Design review of a minibinder against a bacterial HxlR family transcriptional regulator

Target sequence: MIALNEKIYTCPVDVTLGLIGGKWKLLILFHLYYFTKKSYKDFRTNLPGISEKMLSQQLKELERDKLIAKNQLSIKPNRVEYFLTERGQSLGPLYEFISKWGIDYLMENNIDYIKDQHLYK

Starting binder sequence: QSDLSWNQEGIRRMRRKVRYIMRRRRAHVSASDRADVDELAAELEALLDAMYAIAAANGDEVSFDDLTPEEQELMEELMRLIF

Here is the predicted structure of the unmutated complex.
């Protein structure tokens, strides 16, 4: 049993899942791995299907856990950009592997996801 | 209006990923489709070269708005490959 941040985890993998688990956190981190900075508006565009409440919540939790940071560019209009911290960058090998595994899965199943991009908007 | 930007490291990461995707796709498609795959791969390599040159000259940053309209269209295609 591992006690950390007022939570109890069964093992180190459980800790990792507690920090980056779920669909949206890994997608956010994966996007920031390739971009120097990414605005809230760009995430709304690049993550179709996420609600504003969910995106705001996910970004807040990632910032709390020090995986991302933000710069307030302006208040009116409100412009915030996000970027990976050194901690968020350290997961680079995971971002690379999970992407590669997904690509290989699609190819092995004869899915040319590139030709079907219009289905995902 | 896009606020997207990249540095040299991000460009290197994109190049490596694009090369992997296009190599896997090339091996997967029919012989008749390989020329189209090779043509897109060459266009994406040229885009990444142009972006790298801009970032190198511009304090290690290139933004979406630094790209020509043709380059922006290719960047959107590149993003569909990765994301």
């Amino acid at each position: 049993m591992i006690a950390l941040n007022e939570k109890i985890y069964t093992c180190p993998v459980d800790v990792t899942l507690g920090l980056i688990g779920g669909k949206w956190k890994l997608l956010i981190l994966f996007h920031l791995y390739y971009f120097t900075k990414k605005s809230y508006k760009d995430f709304r565009t690049n993550l179709p299907g996420i609600s504003e409440k969910m995106l705001s919540q996910q970004l807040k939790e990632l910032e709390r856990d020090k995986l991302i940071a933000k710069n307030q560019l302006s208040i009116k209009p409100n412009r915030v950009e996000y970027f990976l911290t050194e901690r968020g960058q350290s997961l680079g090998p995971l971002y690379e592997f999970i992407s590669k595994w997904g690509i290989d899965y699609l190819m092995e199943n004869n899915i040319d996801y590139i030709k079907d991009q219009h289905l995902y908007k | 209006q896009s606020d997207l930007s990249w540095n040299q490291e991000g460009i290197r990461r994109m190049r490596r990923k694009v090369r992997y995707i296009m190599r896997r796709r090339r091996a997967h498609v029919s012989a008749s489709d390989r020329a189209d795959v090779d043509e897109l791969a060459a266009e994406l390599e040229a885009l990444l070269d142009a972006m790298y040159a801009i970032a190198a000259a511009n304090g290690d940053e290139v933004s979406f708005d630094d790209l020509t309209p043709e380059e922006q269209e290719l960047m959107e295609e590149l993003m569909r490959l990765i994301f």

All structures and binding changes described here were predicted by computation, and none was measured.

Trial 1. Predicted affinity for the target after the binder mutation Asp3→Gly was essentially unchanged. In the binder's N-terminal loop, Asp3 had touched target Ser39 and formed a salt bridge with target Arg79, but also sat near the like charge of target Asp42. Glycine removed attraction and repulsion together, and the two may have canceled. The starting design remained the parent, the base for further mutations.

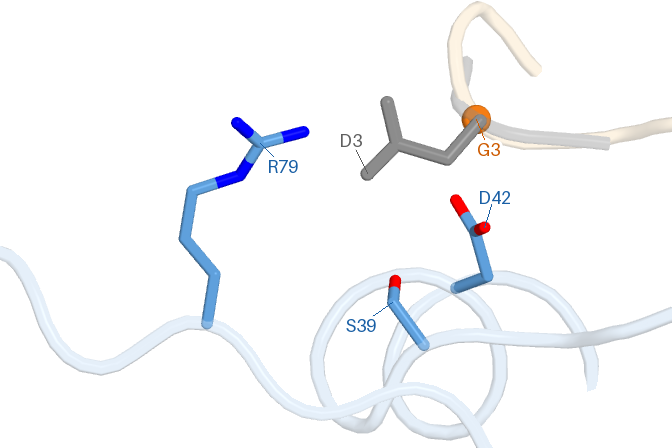
Binder Asp3→Gly, with the old side chain in gray, the new residue in orange, and target Ser39, Asp42 and Arg79 in blue. Only one of the repeated predictions is pictured each time, with dashes for its possible hydrogen bonds; the text follows the consensus of the predictions, so the two can differ.

Trial 2. Relative to the parent, Ser5→Asn was predicted to bind about the same. Both residues made a backbone-to-backbone hydrogen bond with target Thr36, which requires no particular side chain. Asparagine added contact with target Lys37, while binder Asp3 lost contact with target Ser39. Ser5 was retained.

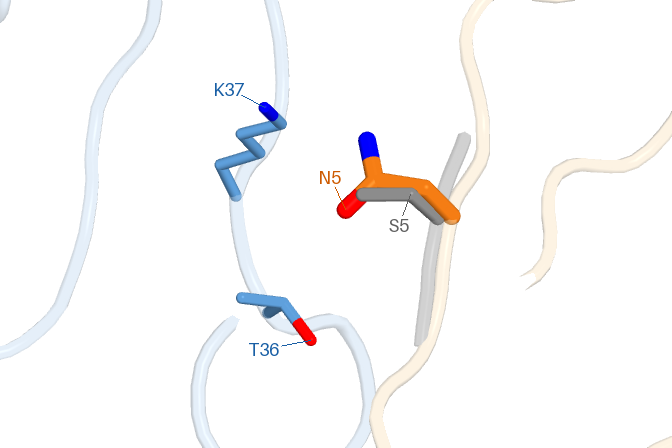
Binder Ser5→Asn with target Thr36 and Lys37.

Trial 3. Applied to the parent, Arg24→Tyr + Ile82→Leu disfavored predicted binding and was dropped. In helix 1, Tyr24 still lay against target Met107 but could not replace arginine's salt bridge to target Asp104. In helix 3, Leu82 only grazed target Phe30, whereas isoleucine had packed against target Phe30 and Tyr34. Either the lost charge or the looser fit could have been responsible.

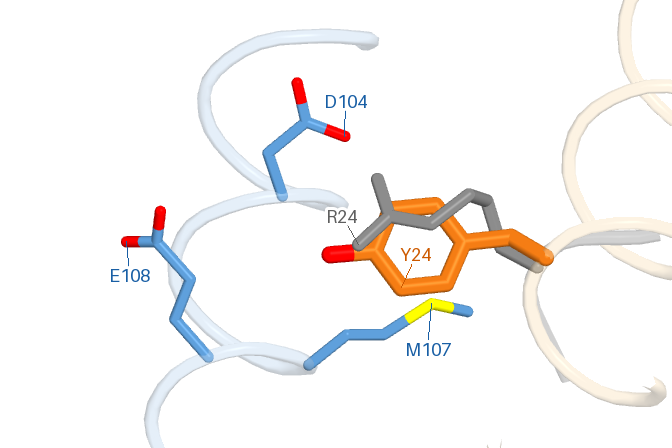
Binder Arg24→Tyr with target Asp104, Met107 and Glu108.

Trial 4. Computed affinity after Arg25→Tyr improved, and this design became the parent. The helix 1 arginine had formed a salt bridge with target Asp112 and rested on target Ile114. Tyrosine kept both partners, now hydrogen bonding to the aspartate, and also reached target Met107. A ring tipped with a hydroxyl plausibly suited this partly nonpolar, partly charged patch.

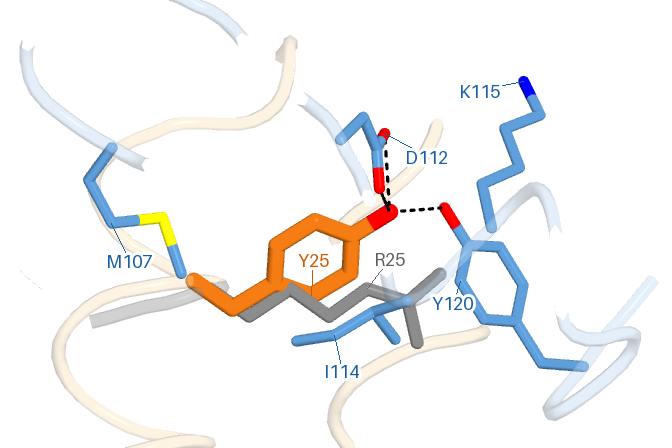
Binder Arg25→Tyr with target Met107, Asp112, Ile114, Lys115 and Tyr120.

Trial 5. Compared with the parent, Gly10→Asn was expected to bind better and was carried forward. The helix 1 glycine had scarcely reached target Tyr34. Asparagine packed against target Tyr34 and Phe35 and hydrogen bonded to the backbone of target Tyr33 and Thr36, apparently filling a gap lined with polar groups. Nearby, binder Ser5 gained hydrogen bonds to target Thr36 and Lys37, while binder Asn7 lost its bond to that threonine.

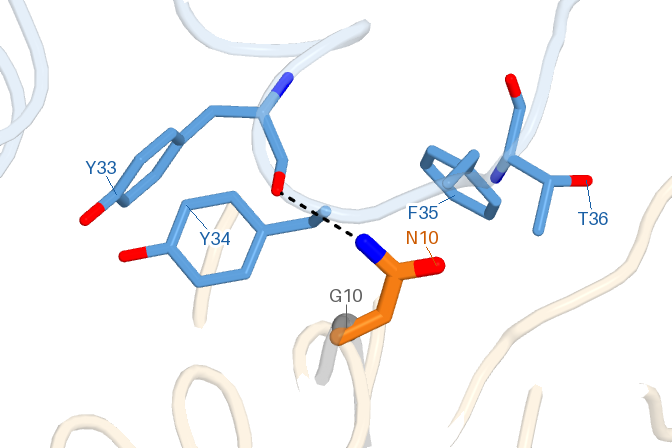
Binder Gly10→Asn with target Tyr33, Tyr34, Phe35 and Thr36.

Trial 6. On the new parent, Glu9→Arg was neutral for predicted binding and was not kept. The helix 1 glutamate had made no lasting contact with the target. Arginine reached target Gln89 but formed no salt bridge, so this was probably a peripheral contact of little value.

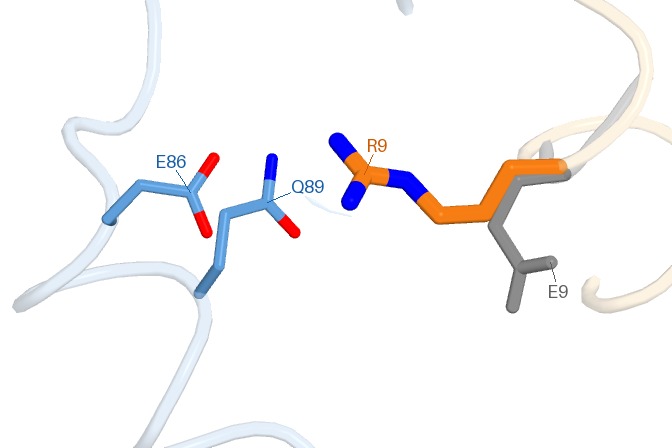
Binder Glu9→Arg with target Glu86 and Gln89.

Trial 7. Predicted affinity after Trp6→Leu + Arg13→Ile was greatly reduced, and the parent stood. Leu6 still touched target Phe35 but lacked tryptophan's hydrogen bond to the backbone of target Tyr34. In helix 1, Ile13 stayed against target Tyr33 and Tyr34 but lost arginine's hydrogen bonds to target Gln89 and the target Tyr33 backbone. Nonpolar contact alone seemed insufficient at this site.

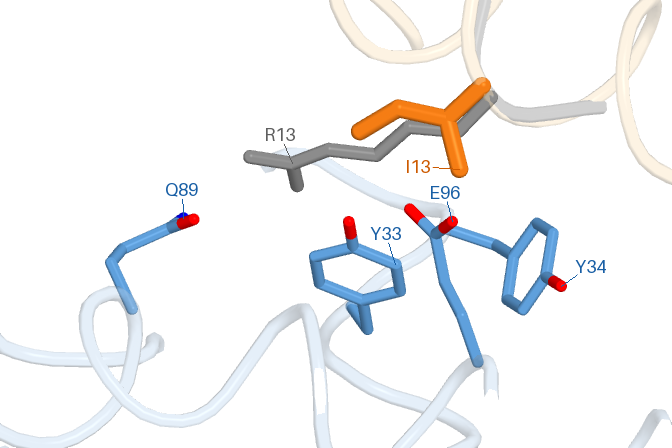
Binder Arg13→Ile, one of the paired mutations, with target Tyr33, Tyr34, Gln89 and Glu96.

Trial 8. Relative to the parent, Arg13→Ile alone was predicted to bind worse and was discarded. Packing on the target tyrosines again survived while the hydrogen bonds disappeared, suggesting that arginine's long reach and polar tip mattered. The decline was smaller than in trial 7, which implied that Trp6→Leu had added a cost there.

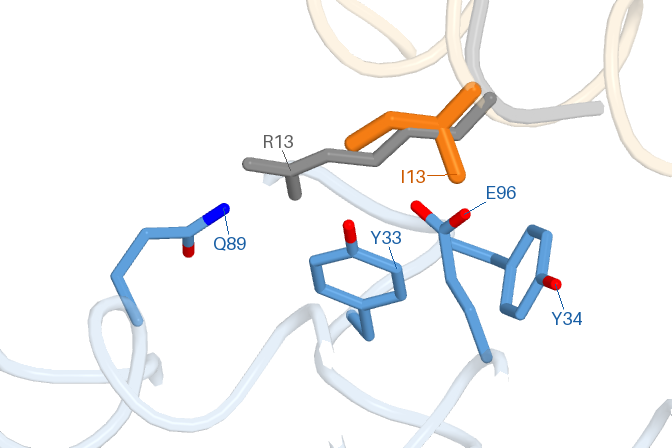
Binder Arg13→Ile with target Tyr33, Tyr34, Gln89 and Glu96.

Trial 9. Applied to the parent, Asn10→Gln + Arg13→Asn strongly disfavored modelled binding, and neither was kept. The longer Gln10 hydrogen bonded to the target backbone at Phe35 and Thr36 instead of Tyr33 and Thr36. The shorter Asn13 touched target Tyr33 and Tyr34 without arginine's hydrogen bonds. Neither position now bonded to the target Tyr33 backbone, a possible cause, though the share of each mutation was unresolved.

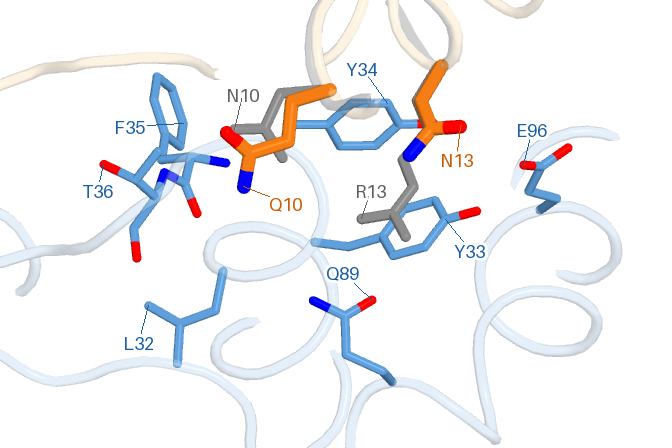
Binder Asn10→Gln + Arg13→Asn with target Leu32 through Thr36, Gln89 and Glu96.

Trial 10. Computed affinity after Arg24→Glu + Phe83→Glu fell sharply, and the pair was dropped. Glu24 replaced the salt bridge to target Asp104 with a like charge close by. The binder's C-terminal Phe83 had nestled among target Phe30, His31, Tyr34 and Phe35, of which glutamate touched only the histidine. Both charge repulsion and lost aromatic packing may have contributed.

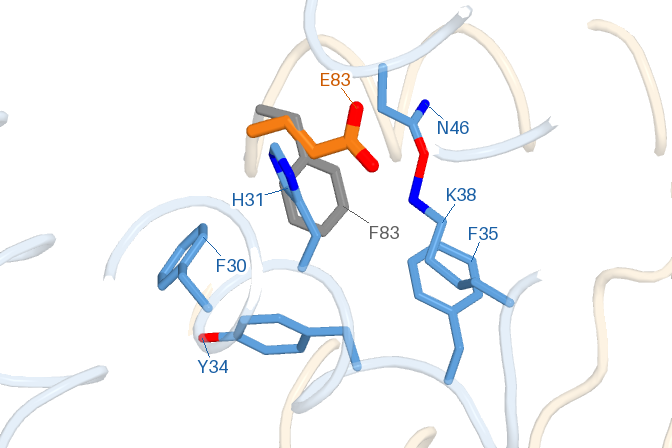
Binder Phe83→Glu with target Phe30, His31, Tyr34, Phe35, Lys38 and Asn46.

Trial 11. Against the parent, Met14→Pro was predicted to bind far worse and was rejected. Both residues contacted target Tyr34, so the local contacts explained little. Proline lacks the backbone NH used in helical hydrogen bonding and may have distorted helix 1. Consistent with that, contacts in the preceding loop shifted, and binder Ser5 lost hydrogen bonds to target Thr36 and Lys37.

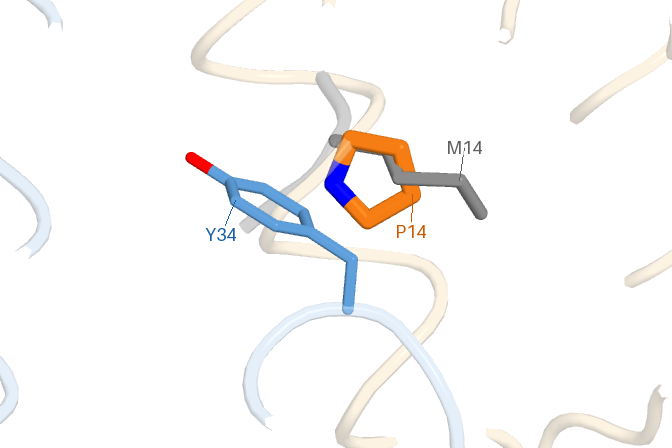
Binder Met14→Pro with target Tyr34.

Trial 12. Introduced into the parent, Asp3→Ile + Glu61→Gly disfavored predicted binding and was not adopted. Asp3 had only brushed the target in this parent, and isoleucine made no stable contact. Gly61 removed a salt bridge from a binder loop to target Lys37, which also lost its hydrogen bond with binder Ser5. Added loop flexibility may have played a part, but the contacts did not establish a cause.

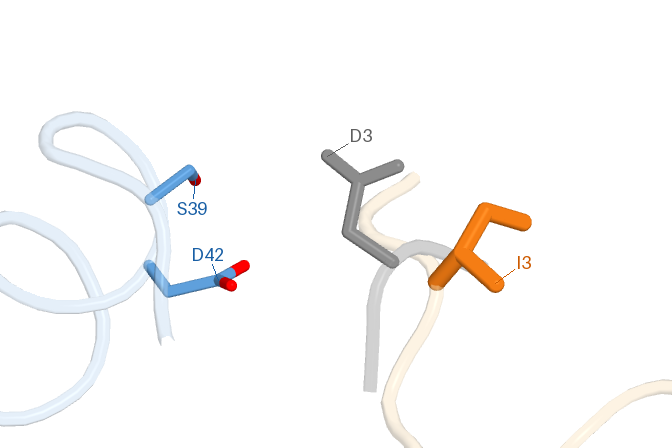
Binder Asp3→Ile with target Ser39 and Asp42.

Trial 13. Predicted affinity after Phe83→Asn was greatly reduced, so Phe83 stayed. Asparagine hydrogen bonded to target His31 but gave up the packing across the target's aromatic cluster, and neighboring binder Ile82 lost contact with target Phe30. This single mutation suggested that a small polar group could not substitute for a large hydrophobic ring here.

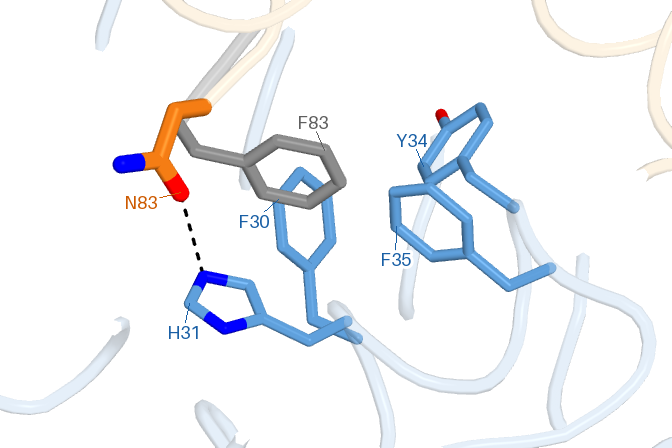
Binder Phe83→Asn with target Phe30, His31, Tyr34 and Phe35.

Trial 14. Relative to the parent, Arg24→Lys was expected to bind about equally, and arginine was retained. Lysine preserved the salt bridge to target Asp104 while losing the packing against target Met107. Positive charge therefore seemed more important than the exact shape of the side chain.

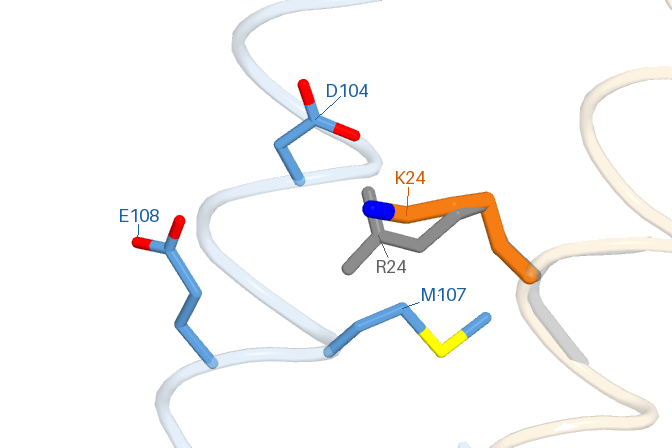
Binder Arg24→Lys with target Asp104, Met107 and Glu108.

Trial 15. Applied to the parent, Leu4→Asp + Lys17→Met favored predicted binding, and both were carried forward. Asp4 kept the loop's contact with target Phe35 and added a salt bridge to target Lys38, despite lying near target Asp42. In helix 1, Met17 traded lysine's hydrogen bonds to target Ser99 and the target Glu96 backbone for packing against target Tyr34, Glu96, Ser99 and Lys100. The gain could have come from the new charge pair, the broader packing or both.

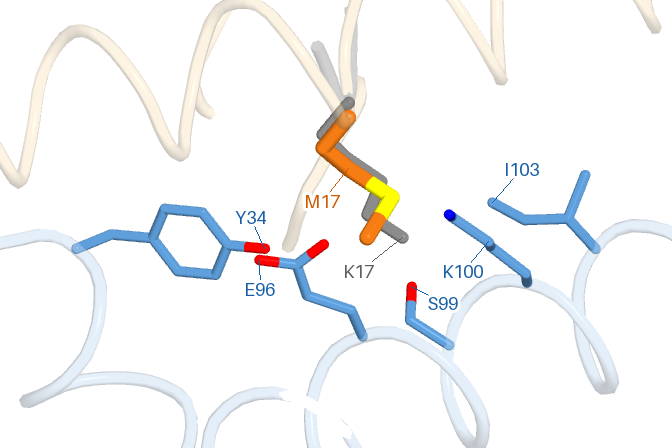
Binder Lys17→Met with target Tyr34, Glu96, Ser99, Lys100 and Ile103.

Trial 16. Modelled affinity after the reversion Tyr25→Arg was about unchanged, and Tyr25 stayed. In this parent, tyrosine had packed against target Met107, Asp112, Ile114 and Tyr120, with hydrogen bonds to target Asp112, Tyr120 and the Lys115 backbone. Arginine kept the contact with target Ile114 and restored the salt bridge to target Asp112. That may have compensated, but the contacts did not explain why tyrosine's advantage in trial 4 was absent here.

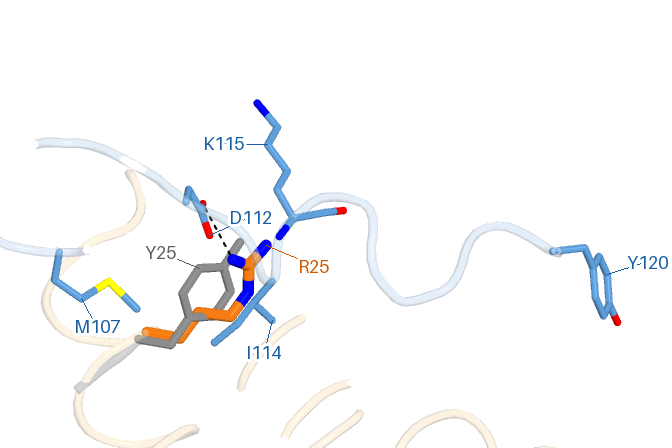
Binder Tyr25→Arg with target Met107, Asp112, Ile114, Lys115 and Tyr120.

Trial 17. Compared with the parent, Glu61→Ser was predicted to bind about the same and was not kept. Serine gave up the salt bridge to target Lys37 and made no steady contact in its place. The bridge thus appeared dispensable, and its loss alone was an unlikely explanation for trial 12.

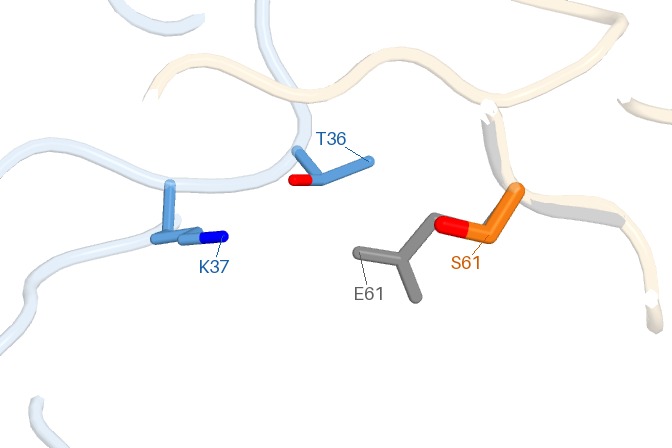
Binder Glu61→Ser with target Thr36 and Lys37.

Trial 18. Made in the parent, Asp3→Ala was neutral for computed binding, and Asp3 remained. Alanine removed the like charge near target Asp42 and only skimmed target Lys37. As with glycine in trial 1, a small residue served about as well, suggesting that this position contributed little.

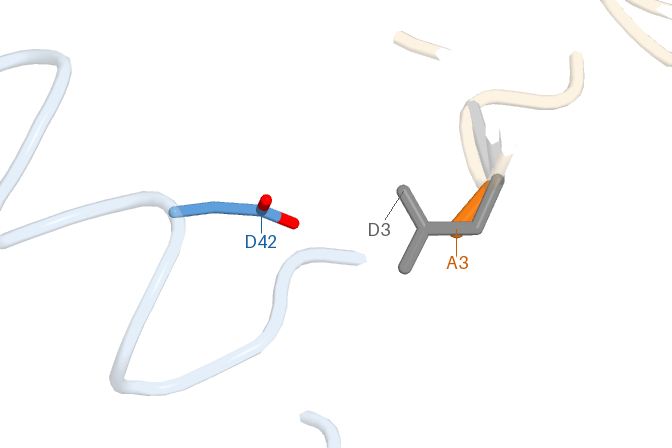
Binder Asp3→Ala with target Asp42.

Trial 19. Predicted affinity after Gln1→Arg + Trp6→Asp dropped steeply, and the parent was kept. Gln1 had made only glancing contacts, and Arg1 made no lasting ones. Asp6 touched target Thr36 but lost tryptophan's packing against target Phe35 and its hydrogen bond to the target Tyr34 backbone. Binder Asp4 also let go of target Phe35 and Lys38. Losing tryptophan was the likelier cause, in line with trial 7, although it was not tested alone.

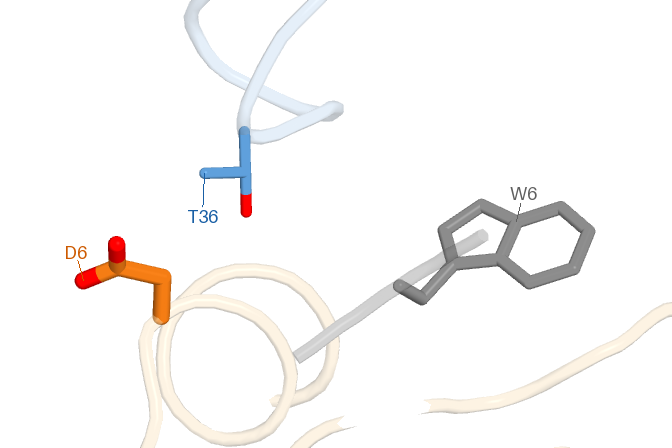
Binder Trp6→Asp with target Thr36, the old binder superimposed on the new pose.

The best design came from trial 15 and carried Leu4→Asp + Gly10→Asn + Lys17→Met + Arg25→Tyr. It was predicted to bind far better than the starting design, and its interface was modelled with confidence.

Final binder sequence: QSDDSWNQENIRRMRRMVRYIMRRYRAHVSASDRADVDELAAELEALLDAMYAIAAANGDEVSFDDLTPEEQELMEELMRLIF

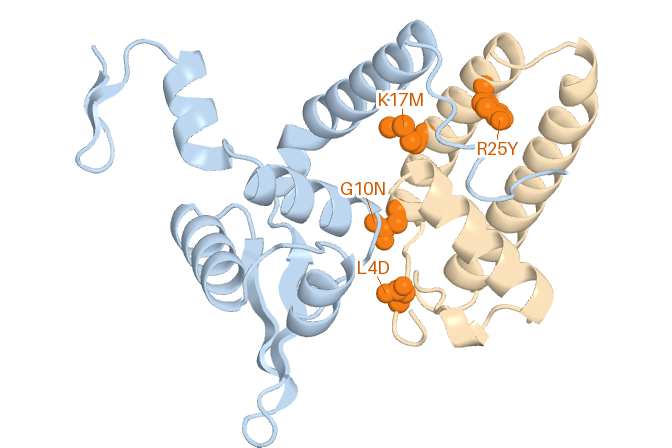
The whole final complex, with the target in pale blue, the binder in pale orange and the side chains that differ from the start as orange spheres.

The predictions favored a binder that surrounded the target's Phe30 to Thr36 segment with both packing and hydrogen bonds. On the binder, that meant a large hydrophobic ring at position 83, asparagine at 10 and arginine at 13 to bond to the target backbone, and probably tryptophan at 6. Binder Met14 and Ile82 supplied further nonpolar contact. Binder Asp4 and Met17 were favored as a pair, with the acid facing target Lys38 and the flexible nonpolar chain spanning target Tyr34 and the helix around target Ser99. Farther along, the predictions were consistent with a positive charge at binder position 24, opposite target Asp104, and accepted tyrosine or arginine at position 25 in the final design.

The predictions disfavored proline at binder position 14, isoleucine at 13 and a small polar residue at 83. Designs that replaced binder Trp6 or removed the positive charge at 24 also fared worse, though always alongside another mutation. The single substitutions tried at binder positions 3, 5, 9 and 61 made little predicted difference, but the combination of Ile3 and Gly61 was disfavored.